Nanobody design against an LprI-like protein from Acetobacteraceae

The target was a lysozyme inhibitor LprI-like N-terminal domain-containing protein from Acetobacteraceae, possibly a single domain of it. The site combined a helical face, where small residues lay among positively charged ones, with a proline-rich loop. All structures and binding outcomes here were computational predictions, and none was measured.

Target sequence: MQIQTVFLLGAASVLCSVPARAADKCPGLTTPEIVACQKQGLDKAQKELERYSAAAEGRIRKSADPEHALADFHAAQQYWKQYQKAECNAAYAAWSDGTIRSSMALACMLRLTHSRTMDIWQMWLTYPDSTPPTLPKPVFINEG

Starting nanobody (VHH), 112 residues: EVQLVESGGGLVQAGGSLRLSCVASGITLDDNILAWYRQPPGNERDWVATIFEDEAFYADSVKGRFTVSRDNAKNTLYLQMNSLEPEDTATYYCWDDDRKIWGQGTLVTVSS

Predicted starting complex, target first:
């Protein structure tokens, strides 16, 4: 039937698995060197999250009810850290190879740190009109 | 009445330096998120730098060349601009995020 032929032409694009990406930003290195490179990238991402979080807190201090809003923002950060730890521990435990486990966990932590920084920026550090945001939209490349 | 007044713009040669000031009246700049924006001729207003307490943020195009600072005793925001390039030519505006107000702008022209 021609439907399966058309689907297989479309599915040929879908049948191609995306190559594993855990080491793409730290290429051509041994596993220990990849892990060291990923740790450097994570350190940069965590510092960026701290900078954006501090700016968000500054805006929250100027809100209508800053005590409650700050308390809930801090609680959200604490729950997010717990979520990140649990999620990335599960990724670590899911891999049987001890050498690749660290790379998988670091990639998980980097992705979640980037996502959290983007969420904070979008929620707290933008304007409802066309005014350019006072801090730039976070841009993260898995290169350290 | 609440005002932000920029000053310190002018004509400067490439590689030169300039220091912009933004003096606030009618408000206190303490703890505000304060920023510099610029509008190149014929273009939209772009973000340049932000200061919040002791933290500074910079656009990639100015990082390492520009320094934002404030003096709360003088109620003044500063932008130190070094290693100026012709593409830095713009009207520079200060912005107070708390009050959502702009200054009038000060023109910086960098000649080659």

Residues were numbered sequentially along each chain, without an antibody numbering scheme. In the computed starting complex, the binder's CDR2 lay against target Arg51, Ala54, Ala55, Gly58 and Arg61, while CDR3 reached target Arg59, Lys62 and Tyr127. Binder framework residues Tyr37 and Trp47 met the target loop between Pro132 and Pro136. At each step a script mutated the parent, meaning the best binder so far.

Step 1, p.Glu55Asp in CDR2 with p.Asp97Ser in CDR3, scored below the parent. Glu55 had only grazed target Arg51, whereas Asp97 had formed a salt bridge with target Arg59 and had hydrogen-bonded and packed with Tyr127. Losing that charge was a plausible cost, but the variant could not be placed reliably, so its contacts were unknown.

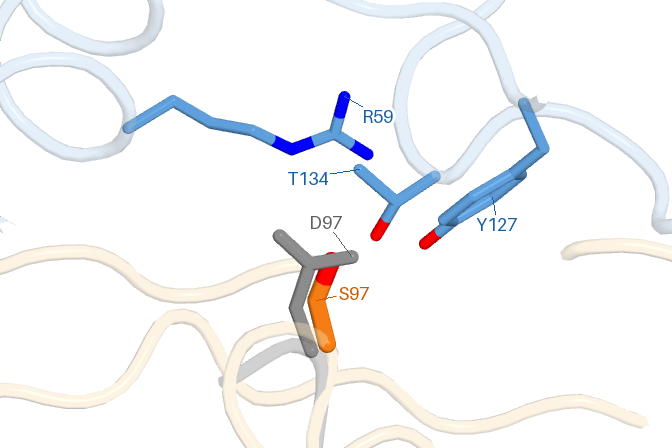
Binder p.Asp97Ser overlaid on the parent's pose, with the old side chain gray, the new one orange, and target Arg59, Tyr127 and Thr134 blue. Each close-up shows one of several predicted models, with close polar atoms joined by dashes; only those that persist from model to model count as bonds in the text.

Step 2 paired p.Thr50Asn and p.Phe52His in CDR2 and gave a predicted loss. Thr50 had hydrogen-bonded to the backbone of target Thr134, and Phe52 had covered target Ala54, Ala55 and Gly58. No dependable pose emerged, though polar histidine may have been a poor match for that nonpolar patch.

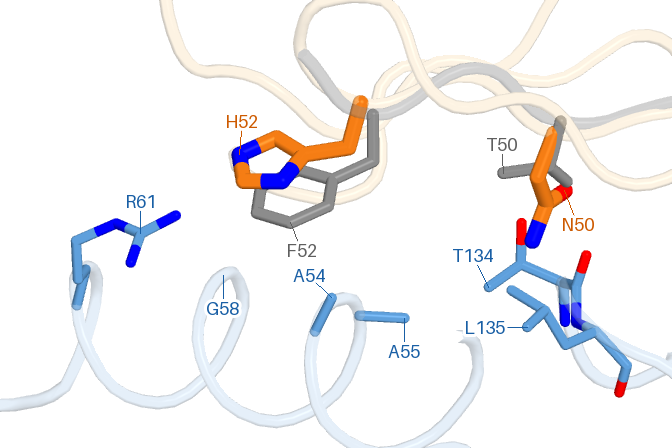
Binder p.Phe52His and p.Thr50Asn overlaid on the parent's pose, near target Ala54, Ala55, Gly58 and Thr134.

In step 3, the CDR3 mutations p.Asp98Gln and p.Lys100Met were disfavored by the calculation. Asp98 had formed a salt bridge with target Lys62, while Lys100 had rested on target Tyr127, close to the like charge of Arg59. Relieving that repulsion perhaps failed to repay the lost salt bridge, but the new geometry was uncertain.

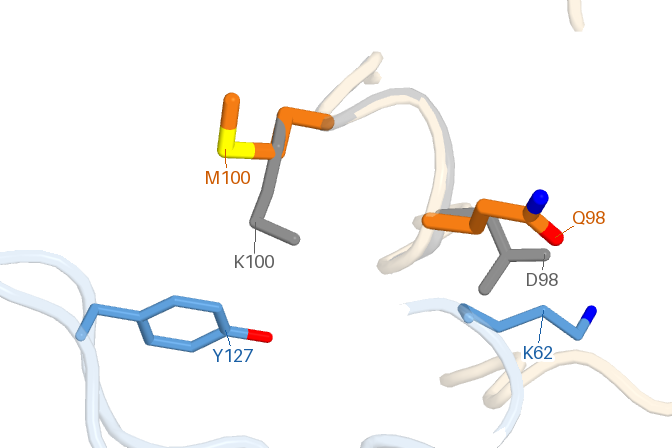
Binder p.Asp98Gln and p.Lys100Met overlaid on the parent's pose, beside target Lys62 and Tyr127.

With p.Phe52Ser and p.Asp97Pro, the step 4 variant was predicted to bind worse. Serine offered little to replace the ring on the target helix, and proline could not pair with target Arg59 and may also have distorted CDR3. Either could have mattered, and no trustworthy pose was available to distinguish them.

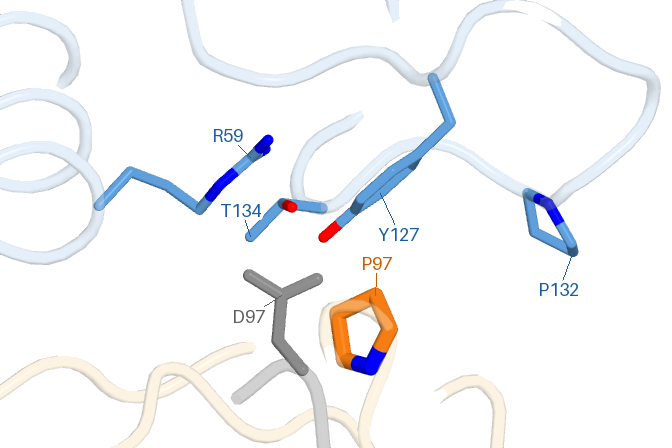
Binder p.Asp97Pro with target Arg59, Tyr127, Pro132 and Thr134.

Step 5 introduced p.Phe52Leu and p.Phe57Glu in CDR2 and scored below the parent. Phe57 had packed against target Arg51 and Leu135. Glutamate could in principle have paired with the arginine, but would have been a poor neighbor for the leucine. Leu52 kept its position nonpolar, though its own effect was not isolated and the binding mode remained unsettled.

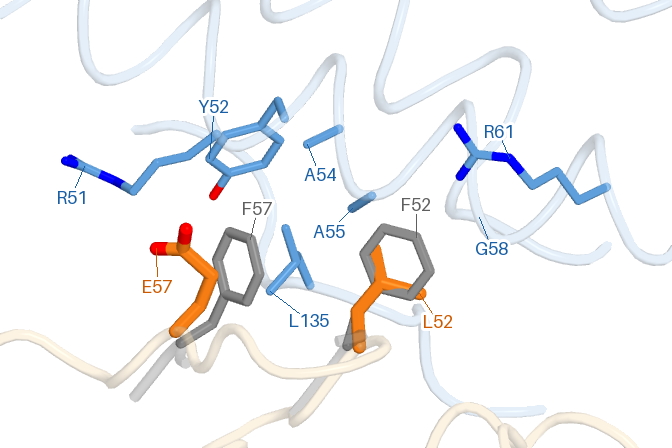
Binder p.Phe52Leu and p.Phe57Glu with target Arg51, Ala55, Gly58 and Leu135.

Step 6, p.Ala56Leu with p.Phe57Ile, was disfavored by the calculation. Ala56 in CDR2 had hydrogen-bonded to target Arg51 through its backbone, which leucine could also have done. Exchanging the flat ring at 57 for a branched chain may have spoiled the fit against target Arg51 and Leu135, although the model was too uncertain to show it.

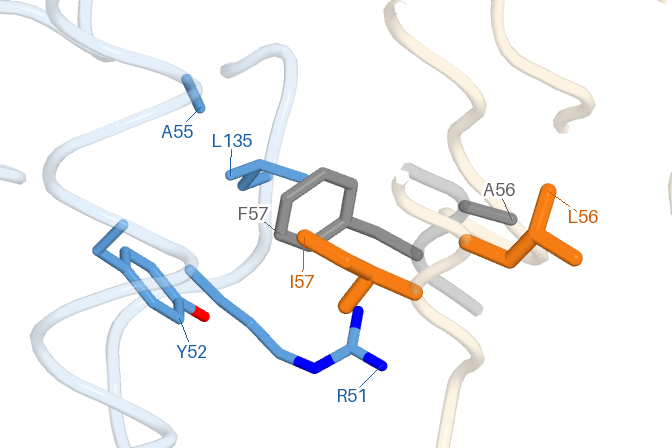
Binder p.Phe57Ile and p.Ala56Leu with target Arg51, Tyr52, Ala55 and Leu135.

Step 7 combined p.Phe57Tyr with p.Asp97Glu, and the result was a predicted loss. Both were conservative, keeping the ring that had met target Arg51 and Leu135 and the charge that had met Arg59. The variant found no convincing placement, and the old contacts did not explain the result.

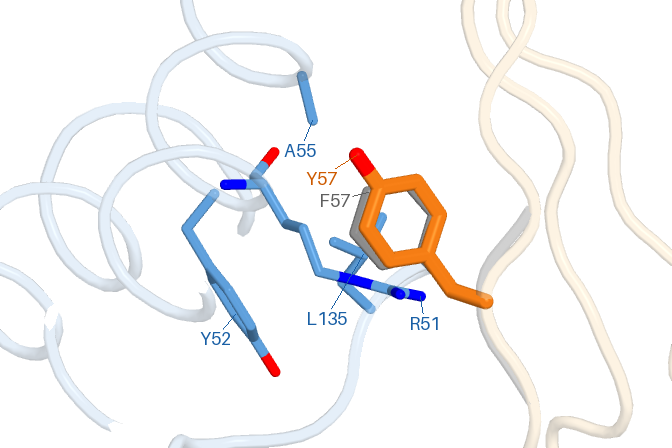
Binder p.Phe57Tyr overlaid on the parent's pose, with target Arg51, Tyr52, Ala55 and Leu135.

In step 8, p.Asp30Glu in CDR1 and p.Thr50Tyr scored below the parent, which was still the starting design. Asp30 had scarcely reached target Lys62, but Thr50 had sat within hydrogen-bonding distance of the target Thr134 backbone. A tyrosine may have been too large there, though no reliable pose confirmed this.

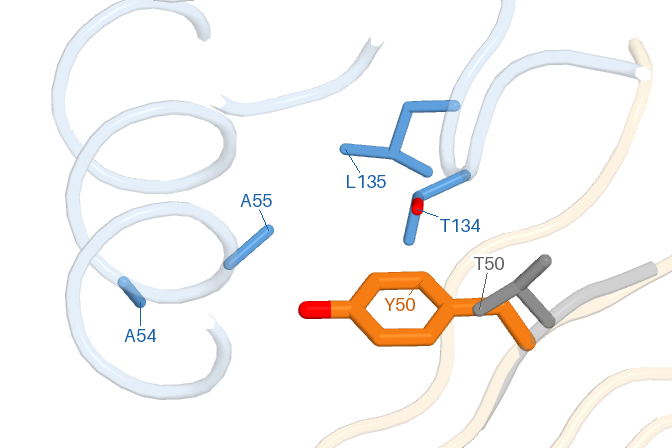
Binder p.Thr50Tyr with target Ala54, Ala55, Thr134 and Leu135.

Step 9, p.Ile33Met in CDR1 with p.Ala56Thr, gave a predicted gain and became the parent. Ile33 had only brushed target Ala55, Arg59 and Thr134, whereas the longer, flexible methionine packed against Ala55 and Leu135, spanning helix and loop. Thr56 kept the backbone hydrogen bond to target Arg51. The added packing may have outweighed losses elsewhere, as binder Asn32 gave up its hydrogen bond to target Lys62 and binder Lys100 stopped packing against target Tyr127. Neither mutation was tested alone.

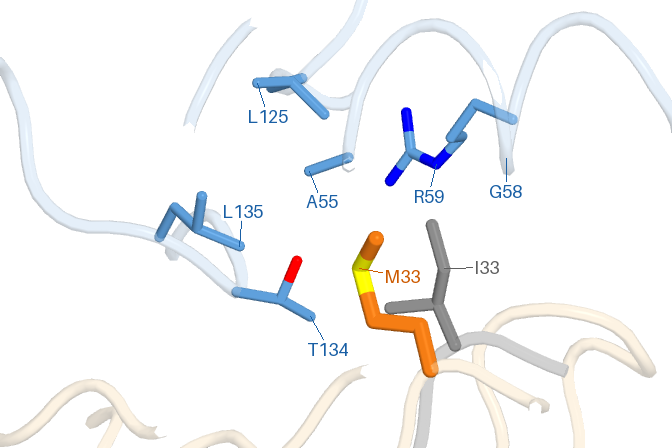
Binder p.Ile33Met with target Ala55, Arg59, Thr134 and Leu135.

Step 10 added p.Ala35Leu in CDR1 and p.Phe52Tyr, and scored far below the new parent. Ala35 had lain just within reach of target Thr134, so leucine may have crowded the loop. Tyrosine added a hydroxyl to a ring that had faced the target's alanines and glycine. Both explanations were tentative because the complex could not be modelled with confidence.

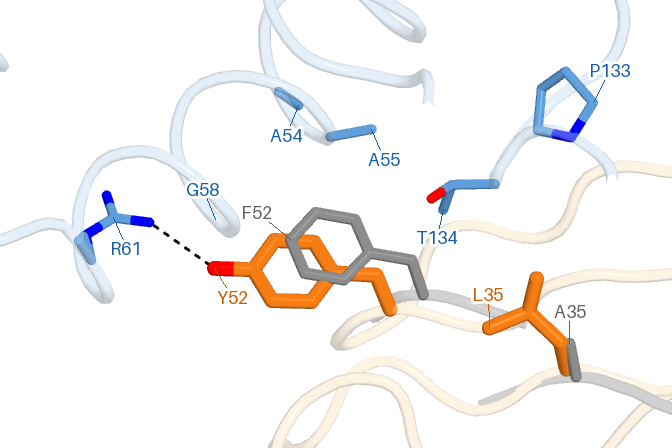
Binder p.Phe52Tyr and p.Ala35Leu with target Ala54, Ala55, Gly58 and Thr134.

Step 11 combined the reversion p.Met33Ile with p.Phe52Ile, for a large predicted gain that was carried forward along with Thr56. The binder shifted on the target. Ile52 covered target Ala55 and Gly58 without the ring's contact to Ala54, and Ile33 packed against target Arg59, Lys62 and Thr134 instead of the methionine's Ala55 and Leu135. Binder Asp31 gained a salt bridge and a backbone hydrogen bond to target Lys62, and binder Trp47 reached target Leu135. Binder Tyr37 lost its hold on target Pro132 and its packing against Thr134. A compact nonpolar residue at 52 may have let CDR1 settle closer, although that mutation was not isolated.

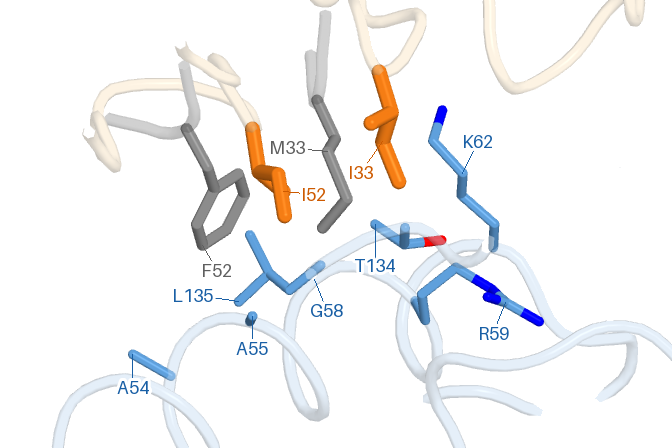
Binder p.Met33Ile and p.Phe52Ile with target Ala55, Gly58, Arg59, Lys62 and Thr134.

The step 12 variant, carrying p.Glu53Pro in CDR2 and p.Asp98Tyr, was predicted to bind worse. Glu53 and Asp98 had formed salt bridges with target Arg61 and Lys62, respectively. Proline hardly reached the arginine, and tyrosine lay against the lysine without balancing its charge. The pose moved, and binder Asp31 picked up a salt bridge to target Arg61 while losing its backbone hydrogen bond to Lys62. The rearrangement apparently did not make up for the missing acids.

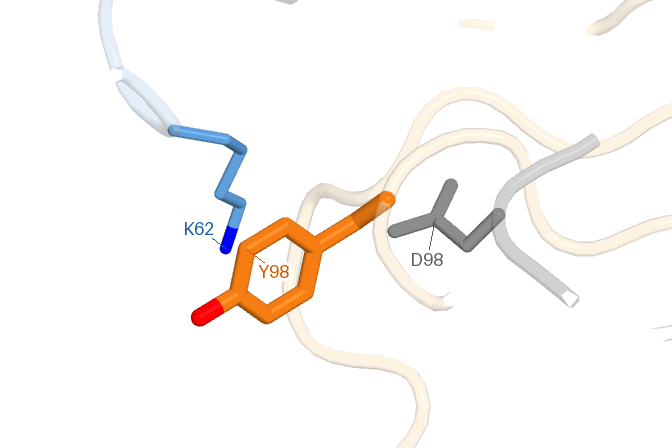
Binder p.Asp98Tyr beside target Lys62.

In step 13, p.Phe57Leu and p.Asp98Ser were strongly disfavored by the calculation. In this parent Phe57 had rested on target Arg51, Ala55 and Leu135, and Asp98 had paired with target Lys62. Giving up a broad ring and a salt bridge together probably weakened separate parts of the modelled interface, and no credible pose was obtained.

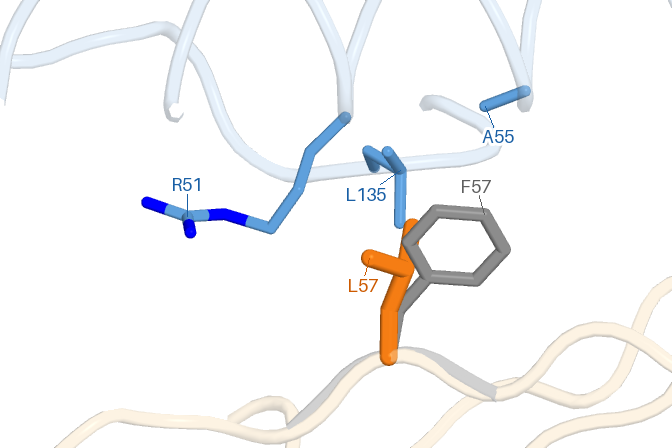
Binder p.Phe57Leu overlaid on the parent's pose, with target Arg51, Ala55 and Leu135.

Step 14 repeated p.Phe57Tyr and p.Asp97Glu, which this time scored above the parent and were kept. Tyr57 retained the ring's packing and added a hydrogen bond to the backbone of target Ala55. In the parent, Asp97 had hydrogen-bonded to target Tyr127 and Thr134 but no longer paired with Arg59. Glutamate, longer by a methylene group, kept those bonds, restored the salt bridge and added packing against Thr134, while binder Lys100 lost contact with target Tyr127. The contrast with step 7 suggested that the shifted pose had made the extra reach useful.

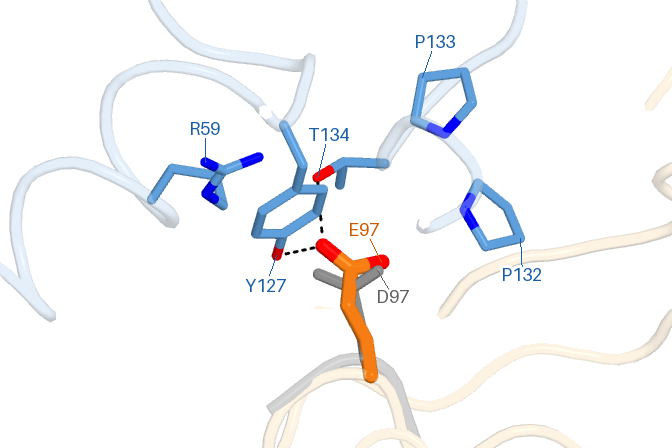
Binder p.Asp97Glu with target Arg59, Tyr127, Pro132, Pro133 and Thr134.

Step 15, p.Tyr58Ile in CDR2 with p.Glu97Phe, produced a predicted loss. Binder position 58 only skimmed target Arg51 before and after. Phe97 packed broadly against target Tyr127 and the loop from Thr131 to Thr134, but lacked the glutamate's hydrogen bonds and its salt bridge to Arg59. Polar pairing therefore seemed more valuable here than added nonpolar surface.

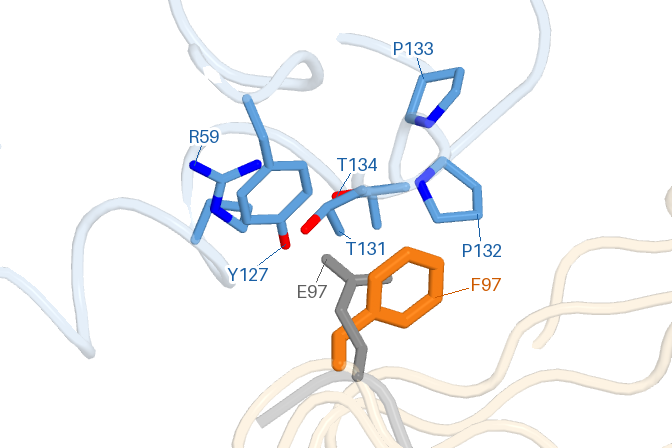
Binder p.Glu97Phe with target Arg59, Tyr127 and Thr131 through Thr134.

With p.Ile52Tyr and the CDR3 mutation p.Trp95Asp, the step 16 variant was predicted to bind far worse. Ile52 had fitted over target Ala55 and Gly58, and Trp95 had lain against target Thr131 and Pro132. The new arrangement was unresolved, but tyrosine may have crowded the helix while aspartate left the loop without its aromatic partner.

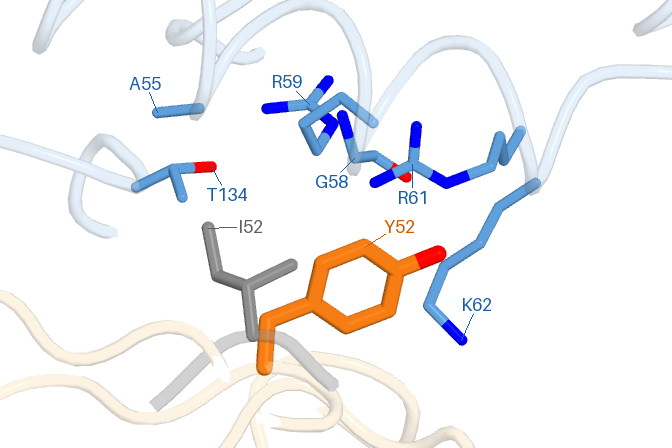
Binder p.Ile52Tyr overlaid on the parent's pose, with target Ala55, Gly58, Arg59 and Arg61.

Step 17 made p.Glu55Lys and p.Tyr57Phe and scored about level with the parent, which was retained. Glu55 had made no steady contact, whereas Lys55 packed against target Ala54. Phe57 lost the hydrogen bond to target Ala55 but kept the ring's packing and also reached Ala54. Either the hydroxyl contributed little or the new packing offset its removal.

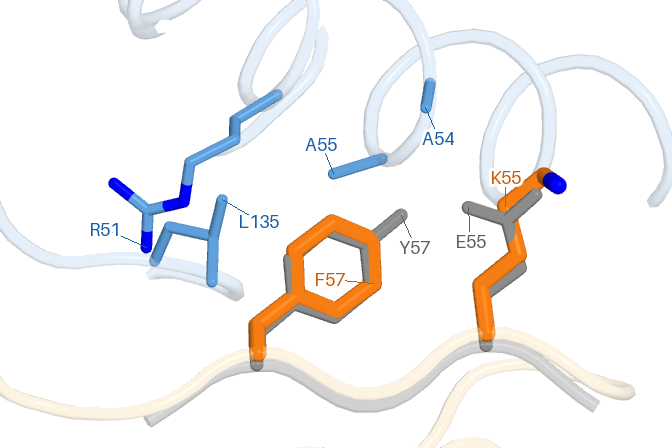
Binder p.Tyr57Phe and p.Glu55Lys with target Arg51, Ala54, Ala55 and Leu135.

The best design overall came from step 14 and differed from the start by p.Phe52Ile, p.Ala56Thr, p.Phe57Tyr and p.Asp97Glu. It scored far above the starting nanobody, and its interface was predicted with confidence.

Final sequence: EVQLVESGGGLVQAGGSLRLSCVASGITLDDNILAWYRQPPGNERDWVATIIEDETYYADSVKGRFTVSRDNAKNTLYLQMNSLEPEDTATYYCWDEDRKIWGQGTLVTVSS

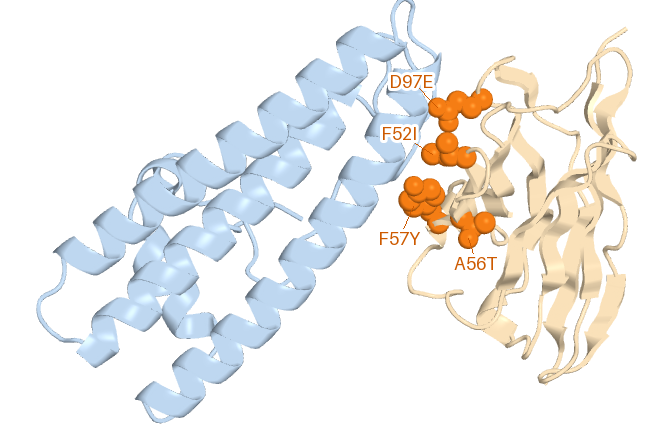
The final complex, with the target pale blue, the binder pale orange and the side chains that differ from the start as orange spheres.

Against this target, the predictions favored nonpolar packing on the helix, flanked by acids matched to its positive charges. Binder Ile52 covered target Ala55 and Gly58, binder Ile33 lay against target Arg59, Lys62 and Thr134, and tyrosine or phenylalanine at binder position 57 spanned target Arg51, Ala55 and Leu135. Among the binder's acids, Asp31 and Asp98 paired with target Lys62, Glu53 with Arg61, and Glu97 with Arg59, the last also hydrogen-bonding to Tyr127 and Thr134. Binder Trp47, Trp95 and Trp102 supplied broad aromatic surfaces for the proline-rich loop.

The predictions disfavored variants that removed the acids at binder positions 53, 97 or 98, put serine, histidine or tyrosine at 52, removed the ring at 57 or 95, or added bulk at 35 or 50. Because mutations always came in pairs, these single-position preferences remained inferences. They could also depend on the rest of the binder, since Tyr57 with Glu97 was disfavored in the starting design and favored once Ile52 and Thr56 were present.